User: The target is an N-acetyltransferase domain-containing protein from Actinomycetes, possibly just one domain of it, and the binder is an antibody Fv.

Target sequence: MTDAAEQHRYEGRVDGQLAAIAEYIATPDLVVFTHTEVLPGHEGRGIASQLVHQALDDVRRQGSKVLPLCPFVAGWMQRHSEGYGDLEYRSRTTITASTG

Starting design: VH: QVQLQESGPGLVKPSETLSLTCTVSGGSSSSISIFWGWIRQPPGKGLEWIGSINHSGDTNYNPSLKSRVTISVDTSKNQFSLKMNSMTAADTAVYYCARLTLFIDEEPETDVYIAPDYWGQGTLVTVSS VL: QSALTQPPSVSGAPGQRVAISCTGSSANIGDENVVHWYQQLPRTAPKLLIYGDSNRASGVPDRFSGSQSGTSASLVITGLQPEDEADYFCQSADDSLNATVFGTGTKVTVL

A model of the two together, with the target as the first chain:
Amino acid sequence: MTDAAEQHRYEGRVDGQLAAIAEYIATPDLVVFTHTEVLPGHEGRGIASQLVHQALDDVRRQGSKVLPLCPFVAGWMQRHSEGYGDLEYRSRTTITASTG
Amino acid sequence: QVQLQESGPGLVKPSETLSLTCTVSGGSSSSISIFWGWIRQPPGKGLEWIGSINHSGDTNYNPSLKSRVTISVDTSKNQFSLKMNSMTAADTAVYYCARLTLFIDEEPETDVYIAPDYWGQGTLVTVSS
Amino acid sequence: QSALTQPPSVSGAPGQRVAISCTGSSANIGDENVVHWYQQLPRTAPKLLIYGDSNRASGVPDRFSGSQSGTSASLVITGLQPEDEADYFCQSADDSLNATVFGTGTKVTVL
């Protein structure tokens, strides 16, 4: 896992090839995850889940919180709420999607 | 900079389906995933939120309209669209598309706001027999 | 509840101060939701004016200010100018509807 700050994303590589990305907006105390993608040829190997795990650990080391606007990151954090629920930013101002 | 333009028919018959497209041009929509929205305004009246969609396809609909609204996105064409079934005279309005912008305010504590910052010029849709 | 309540109109002479109220409920403004404000000039699309209760959007003069308290919000225009004649709308989230709601709108007339 690499934090490519110039591209505003965490990058996951397999054998030197870019395999997954997690895009973000960073502030001094908050990281907003906006998009997660597995690149062609790397699907079905859990690469995005590993990338998100490592990215969230890096955010924790920074002392920042996470706002998961990306559904993949949000779902990952919900499934791992015991260890990562304290990392989630609780915004009172975000307009939420209808849960329908 | 960023420009939005609504397109579609200005006249729709009662009970038929409205189909509108919003084309986004100009400005770099950099890596930020942002909500896109539809808002309407009956002539001489206030604003009503219809719904929104994000880059990932997650939708949010006004519950009073949800049963007859579908919003979709086509990122390859920089477009998003609105379909509204079962149109009636009460649906006559100017329809606006909008880009929702993520604002981050860090003082006194970090707050995140989402608001329609870029609006199309609007298109009048009249429902008439 | 779908709409936030605003006075239908307010008026003032050039240079004066006008205030526009936006009255909500415990389900929207009173449930810690912020208020955004929009200006709509005649025959144009709305334009974001104030976001997050009190932050001015880019290019908005500092004679426009916003505030929020309890279940209500207020937009204040000081030094009123002829170009401020427009419709003004507030917006917030409504947690009971799980939706965005707009205010009923206020026409500002410059005398």

Where does the antibody sit?

Model: The site combines strand residues, including E23, I25, L30, H35 and L67, with loop residues such as D29, L69 and the tail from Y89 to T99. Every structure and binding effect here is predicted, not measured. Antibody residues take the prefix H: or L: for the heavy or light chain, numbered sequentially along each. Residues without a prefix belong to the target.

User: What happens with T to Q at position H:59 and V to A at position H:112?

Model: Predicted binding is essentially unchanged, so the starting design remains the parent, meaning the best design so far. Neither residue at H:59 makes a lasting contact. H:A112 gives up packing against L67, and its backbone hydrogen bonds go to Y89 and S91 instead of T93.

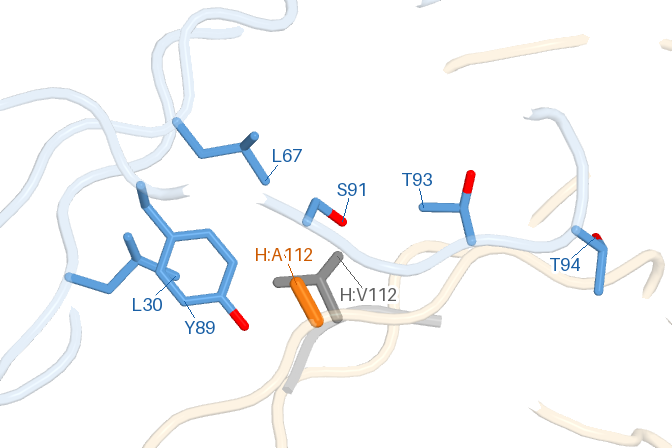
V to A at position H:112, with the old side chain gray, the new one orange and target residues, including L67, Y89 and S91, blue. The close-ups each come from a single predicted structure, whose polar contacts are dashed; the description keeps to bonds found in a majority of the models.

User: And N to Y at position H:60?

Model: The modelled interface improves, and this mutant becomes the parent. Asparagine lies against A97 and S98, whereas tyrosine reaches P71, I95, T96 and A97 and hydrogen-bonds to the L69 backbone. The ring probably helps by bridging two largely nonpolar stretches of the target.

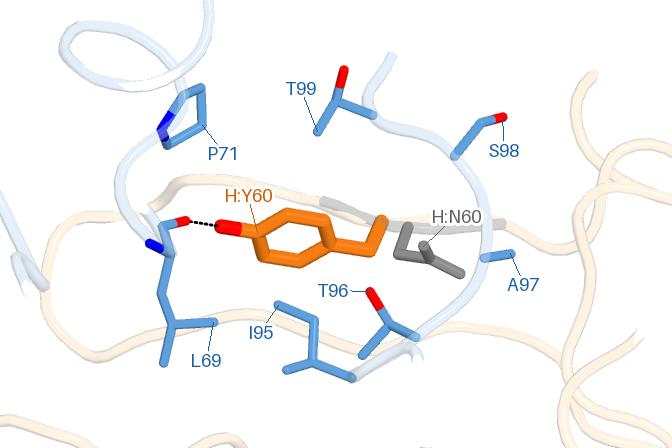
N to Y at position H:60 near L69, P71 and I95, with the old binder overlaid on the new pose.

User: What about I to G at position H:32 with Y to D at position H:60?

Model: Predicted binding is reduced, and the parent stays. The mutant cannot be placed reliably on the target, so its contacts are unknown. H:I32 has no stable contact in the parent, which makes losing the tyrosine a plausible cause, though glycine could also loosen its loop.

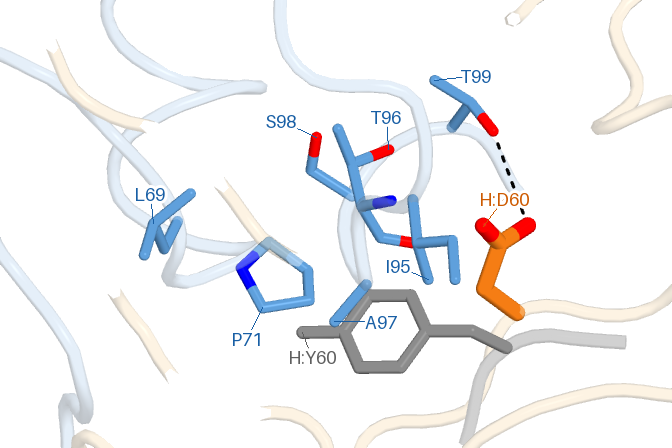
Y to D at position H:60, shown with L69, P71 and I95.

User: How does S to K at position H:56 fare?

Model: Predicted affinity is about the same, so the swap is dropped. Lysine keeps the contact with H35 and adds a salt bridge to E23. The cost of desolvating and ordering a long charged side chain may cancel that gain.

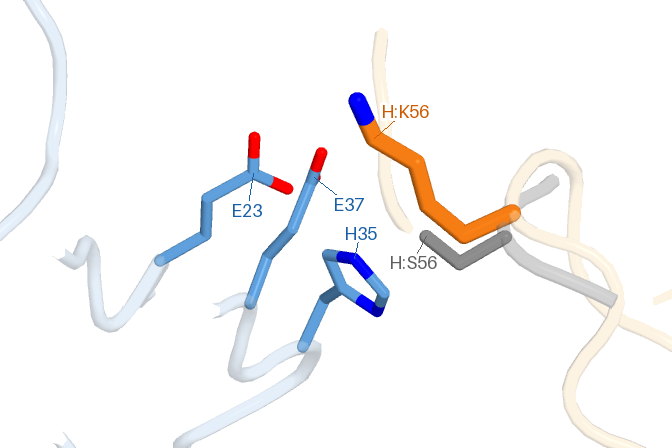
S to K at position H:56 beside E23, H35 and E37.

User: What does T to I at position H:110 do?

Model: It is predicted to boost binding and is carried forward. Threonine hydrogen-bonds to D29 and touches T27 and L30. Isoleucine rests against D29, L30 and Y89, with a backbone hydrogen bond to Y89. A larger nonpolar group seems to suit this patch. Elsewhere, H:S56 gains a bond to E23 and H:E106 one to T27, although H:E106 nears the like-charged D29 and contacts with L69 are lost.

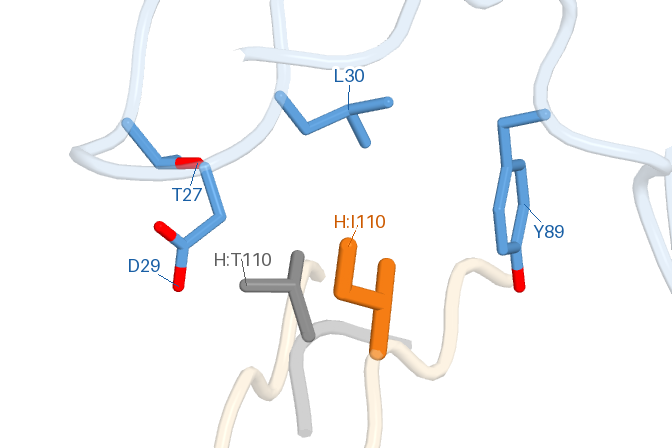
T to I at position H:110 among T27, D29, L30 and Y89.

User: And A to E at position L:99?

Model: Predicted binding is unchanged, and the parent stands. Neither side chain engages the target consistently, so the new charge has no evident partner. L:N33 loses its contact with R92 at no clear cost.

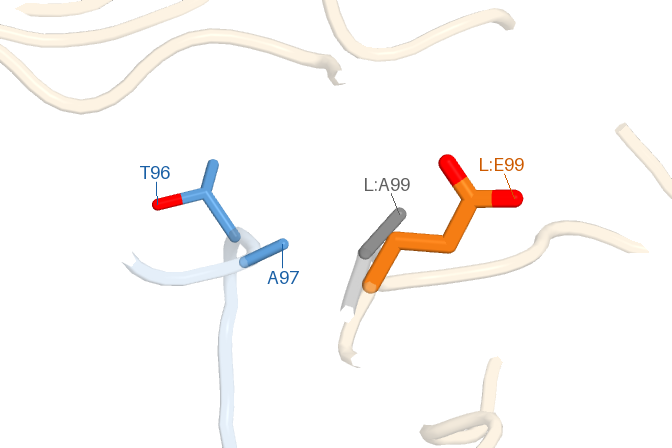
A to E at position L:99, shown with T96 and A97.

User: What comes of D to W at position H:111?

Model: Predicted affinity stays level, so aspartate remains. Its salt bridge to R92 gives way to tryptophan packing against that arginine, which L:E32 now also touches. These gains may offset the lost charge pair and the lost backbone bonds from H:V112 to Y89 and L:V34 to R92.

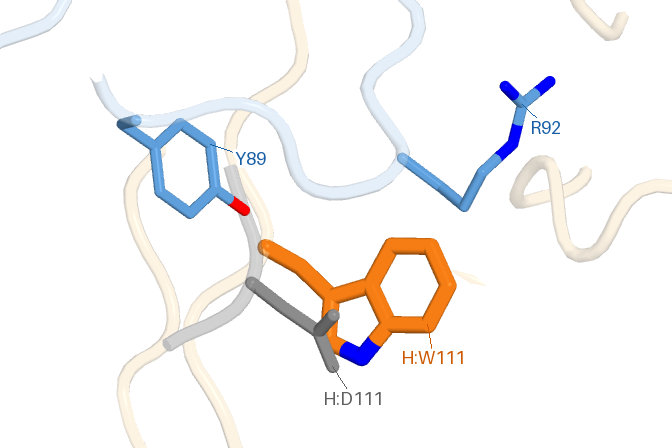
D to W at position H:111 beside Y89 and R92.

User: How about N to R at position L:33?

Model: The modelled interface is about as good as the parent's, and the swap is not kept. Arginine still touches R92 and adds hydrogen bonds to the S91 and T94 backbones, while H:I114 leaves I95. Extra polar bonds may simply replace bonds to water.

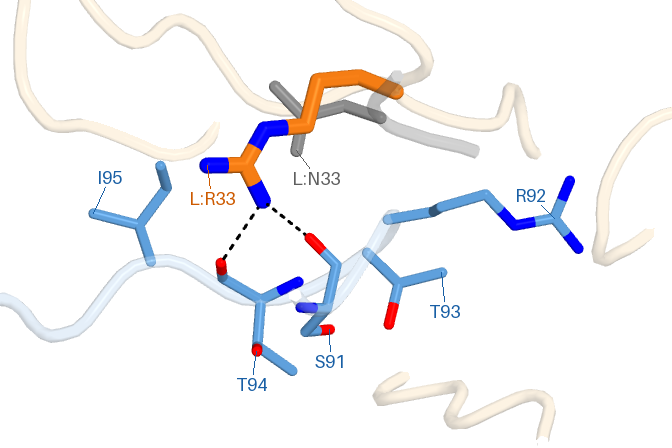
N to R at position L:33 along S91 to I95.

User: And S to A at position H:56?

Model: Predicted binding is improved, giving a new parent. Alanine stays against H35 but cannot make serine's hydrogen bond to E23. Meanwhile H:F35 and H:I114 regain L69, and H:I114 trades I95 for T94. The benefit may come from this repacking around a small nonpolar residue.

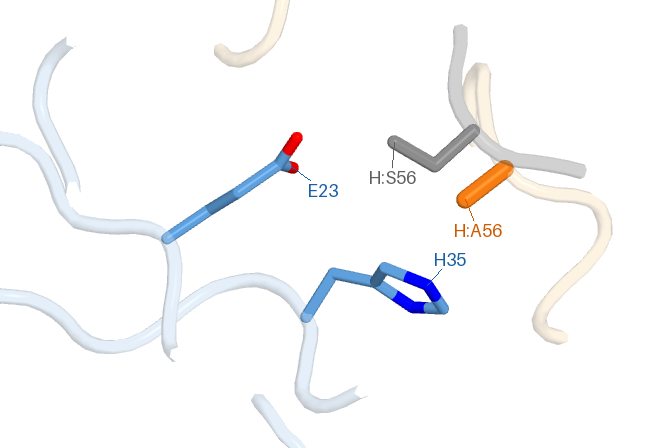
S to A at position H:56 beside E23 and H35.

User: What about D to Y at position H:58 with T to I at position L:100?

Model: Predicted affinity is lower, so neither is kept. Tyrosine preserves the hydrogen bond to H35 and reaches C70 and P71. Isoleucine meets I95, where threonine only grazes T96. However, H:F35 and H:I114 leave L69, and H:V112 loses its bond to Y89. Those losses may outweigh the gains, but neither swap can be blamed alone.

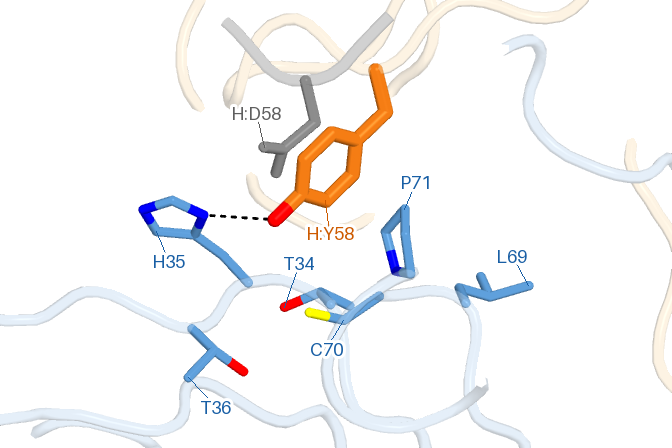
D to Y at position H:58 near H35, C70 and P71.

User: What follows from V to L at position L:34 and A to P at position L:99?

Model: Predicted binding is roughly unchanged, and the parent stays. The pose shifts, and L:L34 lacks valine's backbone bond to R92 and its packing with R92 and T93. The H:D111 salt bridge also goes, while L:99 still has no regular partner. The contacts do not explain why these losses cost so little.

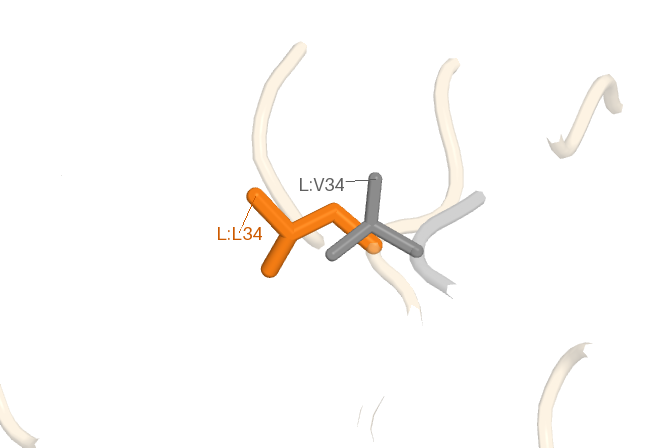
V to L at position L:34, with the old binder overlaid on the new pose and no target residue close enough to draw.

User: And A to L at position L:93?

Model: Predicted affinity hardly moves, so the swap is set aside. Leucine reaches T94, which alanine does not, but H:I114 loses T94 and L:H36 loses a hydrogen bond to T93. It looks like an even trade.

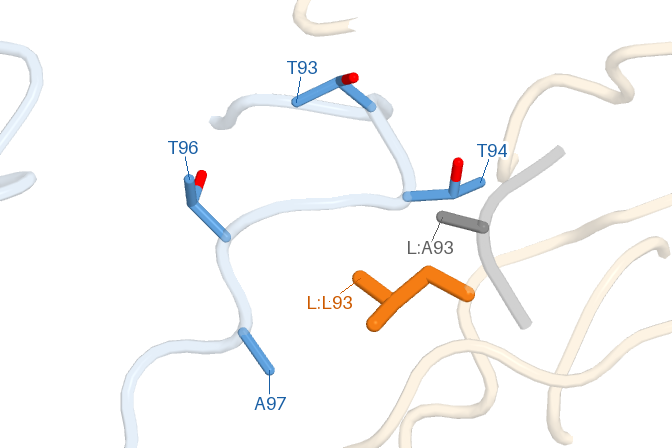
A to L at position L:93 near T93 and T94.

User: How do I to L at position H:32 and V to A at position L:34 fare together?

Model: The modelled interface improves, and both enter the parent. H:L32 keeps I25 and also reaches H8, perhaps because leucine branches farther from the backbone. L:A34 lets go of T93 but retains its packing and backbone bond with R92. Either swap, or both, could be responsible.

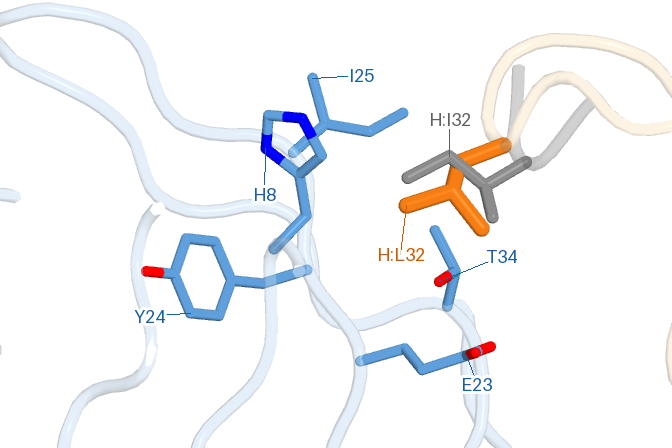
I to L at position H:32 near H8, E23 and I25.

User: What about D to S at position L:95?

Model: Predicted binding is unchanged, and aspartate stays. Its salt bridge to R90 dwindles to a faint contact with serine, suggesting that this charge pair contributes little overall.

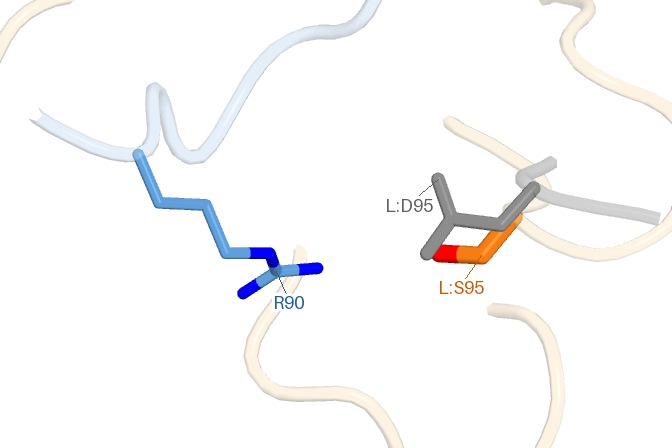
D to S at position L:95 beside R90.

User: And S to Y at position H:33?

Model: Predicted affinity is similar, so the parent holds. Tyrosine lies against I25, which serine only brushes, but that added nonpolar contact is apparently not enough to matter here.

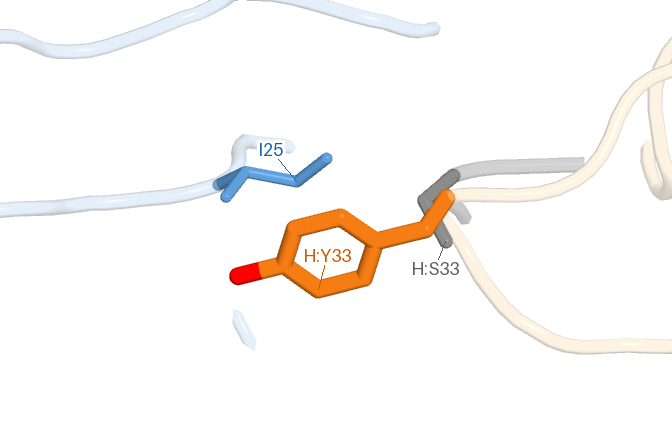
S to Y at position H:33 beside I25.

User: What if one mutant combines S to Y at position H:33, V to A at position H:112, A to G at position L:93 and T to L at position L:100?

Model: Predicted binding is greatly improved, and all four are carried forward. H:Y33 again covers I25. H:A112 keeps its contacts with Y89, loses L67 and S91, and pairs its backbone with that of R92. L:G93 drops a marginal touch on T94, and L:L100 exchanges a hydrogen bond to the T94 backbone for packing against I95. Elsewhere, H:T59 and H:Y61 engage S98, and H:L102 meets V32.

The smaller residues may let the tail settle while the larger ones cover nonpolar surface. No single swap earns the credit: the H:33 swap is neutral alone, and the H:112 swap is neutral in an earlier pairing.

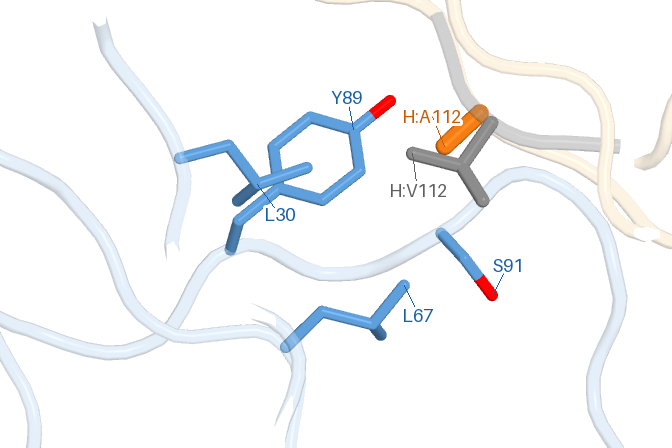
V to A at position H:112 among L30, L67, Y89 and S91.

User: What happens with H to S at position H:55 and T to A at position H:59?

Model: The modelled interface deteriorates sharply, and both are discarded. Serine loses histidine's hydrogen bond to E23. H:A59 only skims S98 and T99, without the backbone bond to S98. H:L32 also loses H8 and E23, and H:W49 loses I95. Both the strand face and the tail appear to loosen, though the two swaps' effects cannot be separated.

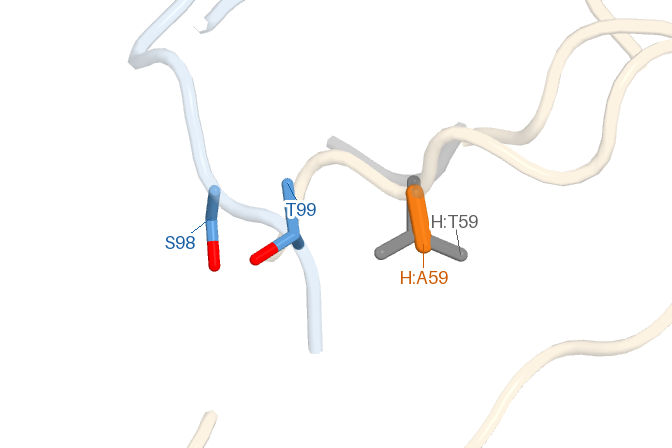
T to A at position H:59 beside S98 and T99.

User: And A to Y at position L:34?

Model: This swap is predicted to diminish binding greatly, so alanine stays. Tyrosine keeps the packing and backbone bond with R92, but H:D111 loses its salt bridge to that arginine and H:Y113 no longer touches it. The bulky ring probably disturbs the arrangement around R92, and new contacts with P71, L69 and T27 do not compensate. The salt bridge alone is an unlikely explanation, since other mutants lose it harmlessly.

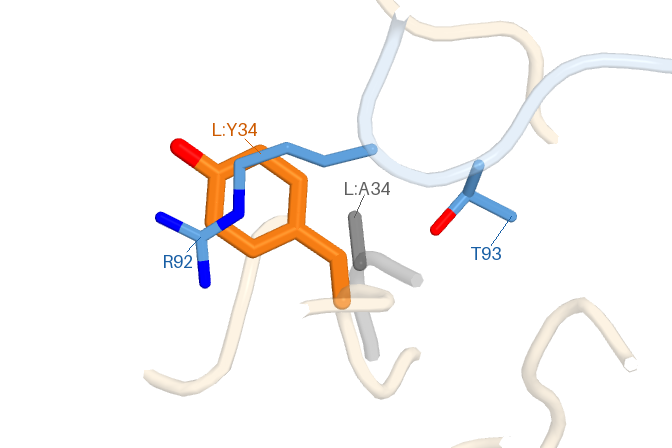
A to Y at position L:34 beside R92 and T93.

User: Which design comes out best overall?

Model: The parent formed by the four-swap mutant, whose predicted affinity is far higher than the starting design's. It carries H:L32, H:Y33, H:A56, H:Y60, H:I110, H:A112, L:A34, L:G93 and L:L100.

Its sequence is: VH: QVQLQESGPGLVKPSETLSLTCTVSGGSSSSLYIFWGWIRQPPGKGLEWIGSINHAGDTYYNPSLKSRVTISVDTSKNQFSLKMNSMTAADTAVYYCARLTLFIDEEPEIDAYIAPDYWGQGTLVTVSS VL: QSALTQPPSVSGAPGQRVAISCTGSSANIGDENAVHWYQQLPRTAPKLLIYGDSNRASGVPDRFSGSQSGTSASLVITGLQPEDEADYFCQSGDDSLNALVFGTGTKVTVL

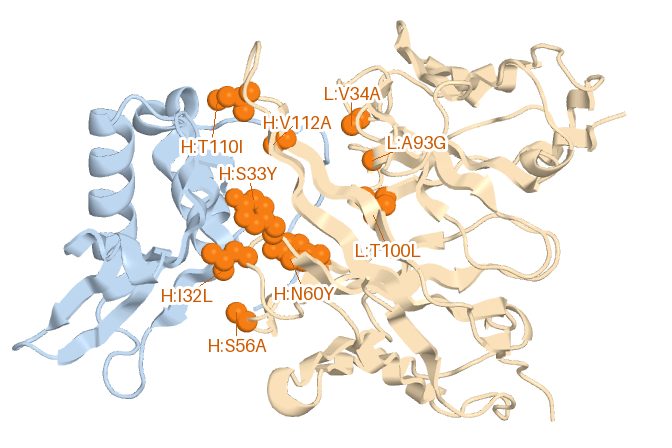
The whole final complex, with the target pale blue, the binder pale orange and side chains that differ from the start as orange spheres.

User: So what does this target want from a binder?

Model: The predictions favor nonpolar packing combined with backbone hydrogen bonds along the target's tail. The clearest evidence comes from single swaps: tyrosine at H:60 between L69 and I95, isoleucine at H:110 against L30 and Y89, and alanine at H:56 beside H35. Supported only in combination are leucine at H:32 and tyrosine at H:33 over I25, leucine at L:100 on I95, and small residues at H:112, L:34 and L:93.

They argue against a bulky ring at L:34 and against three paired changes: glycine at H:32 with aspartate at H:60, tyrosine at H:58 with isoleucine at L:100, and serine at H:55 with alanine at H:59, which removes bonds to E23 and S98. Adding a salt bridge or extra polar bonds does little by itself for predicted affinity. The favored designs cover the nonpolar patches while leaving room for the tail, especially around R92.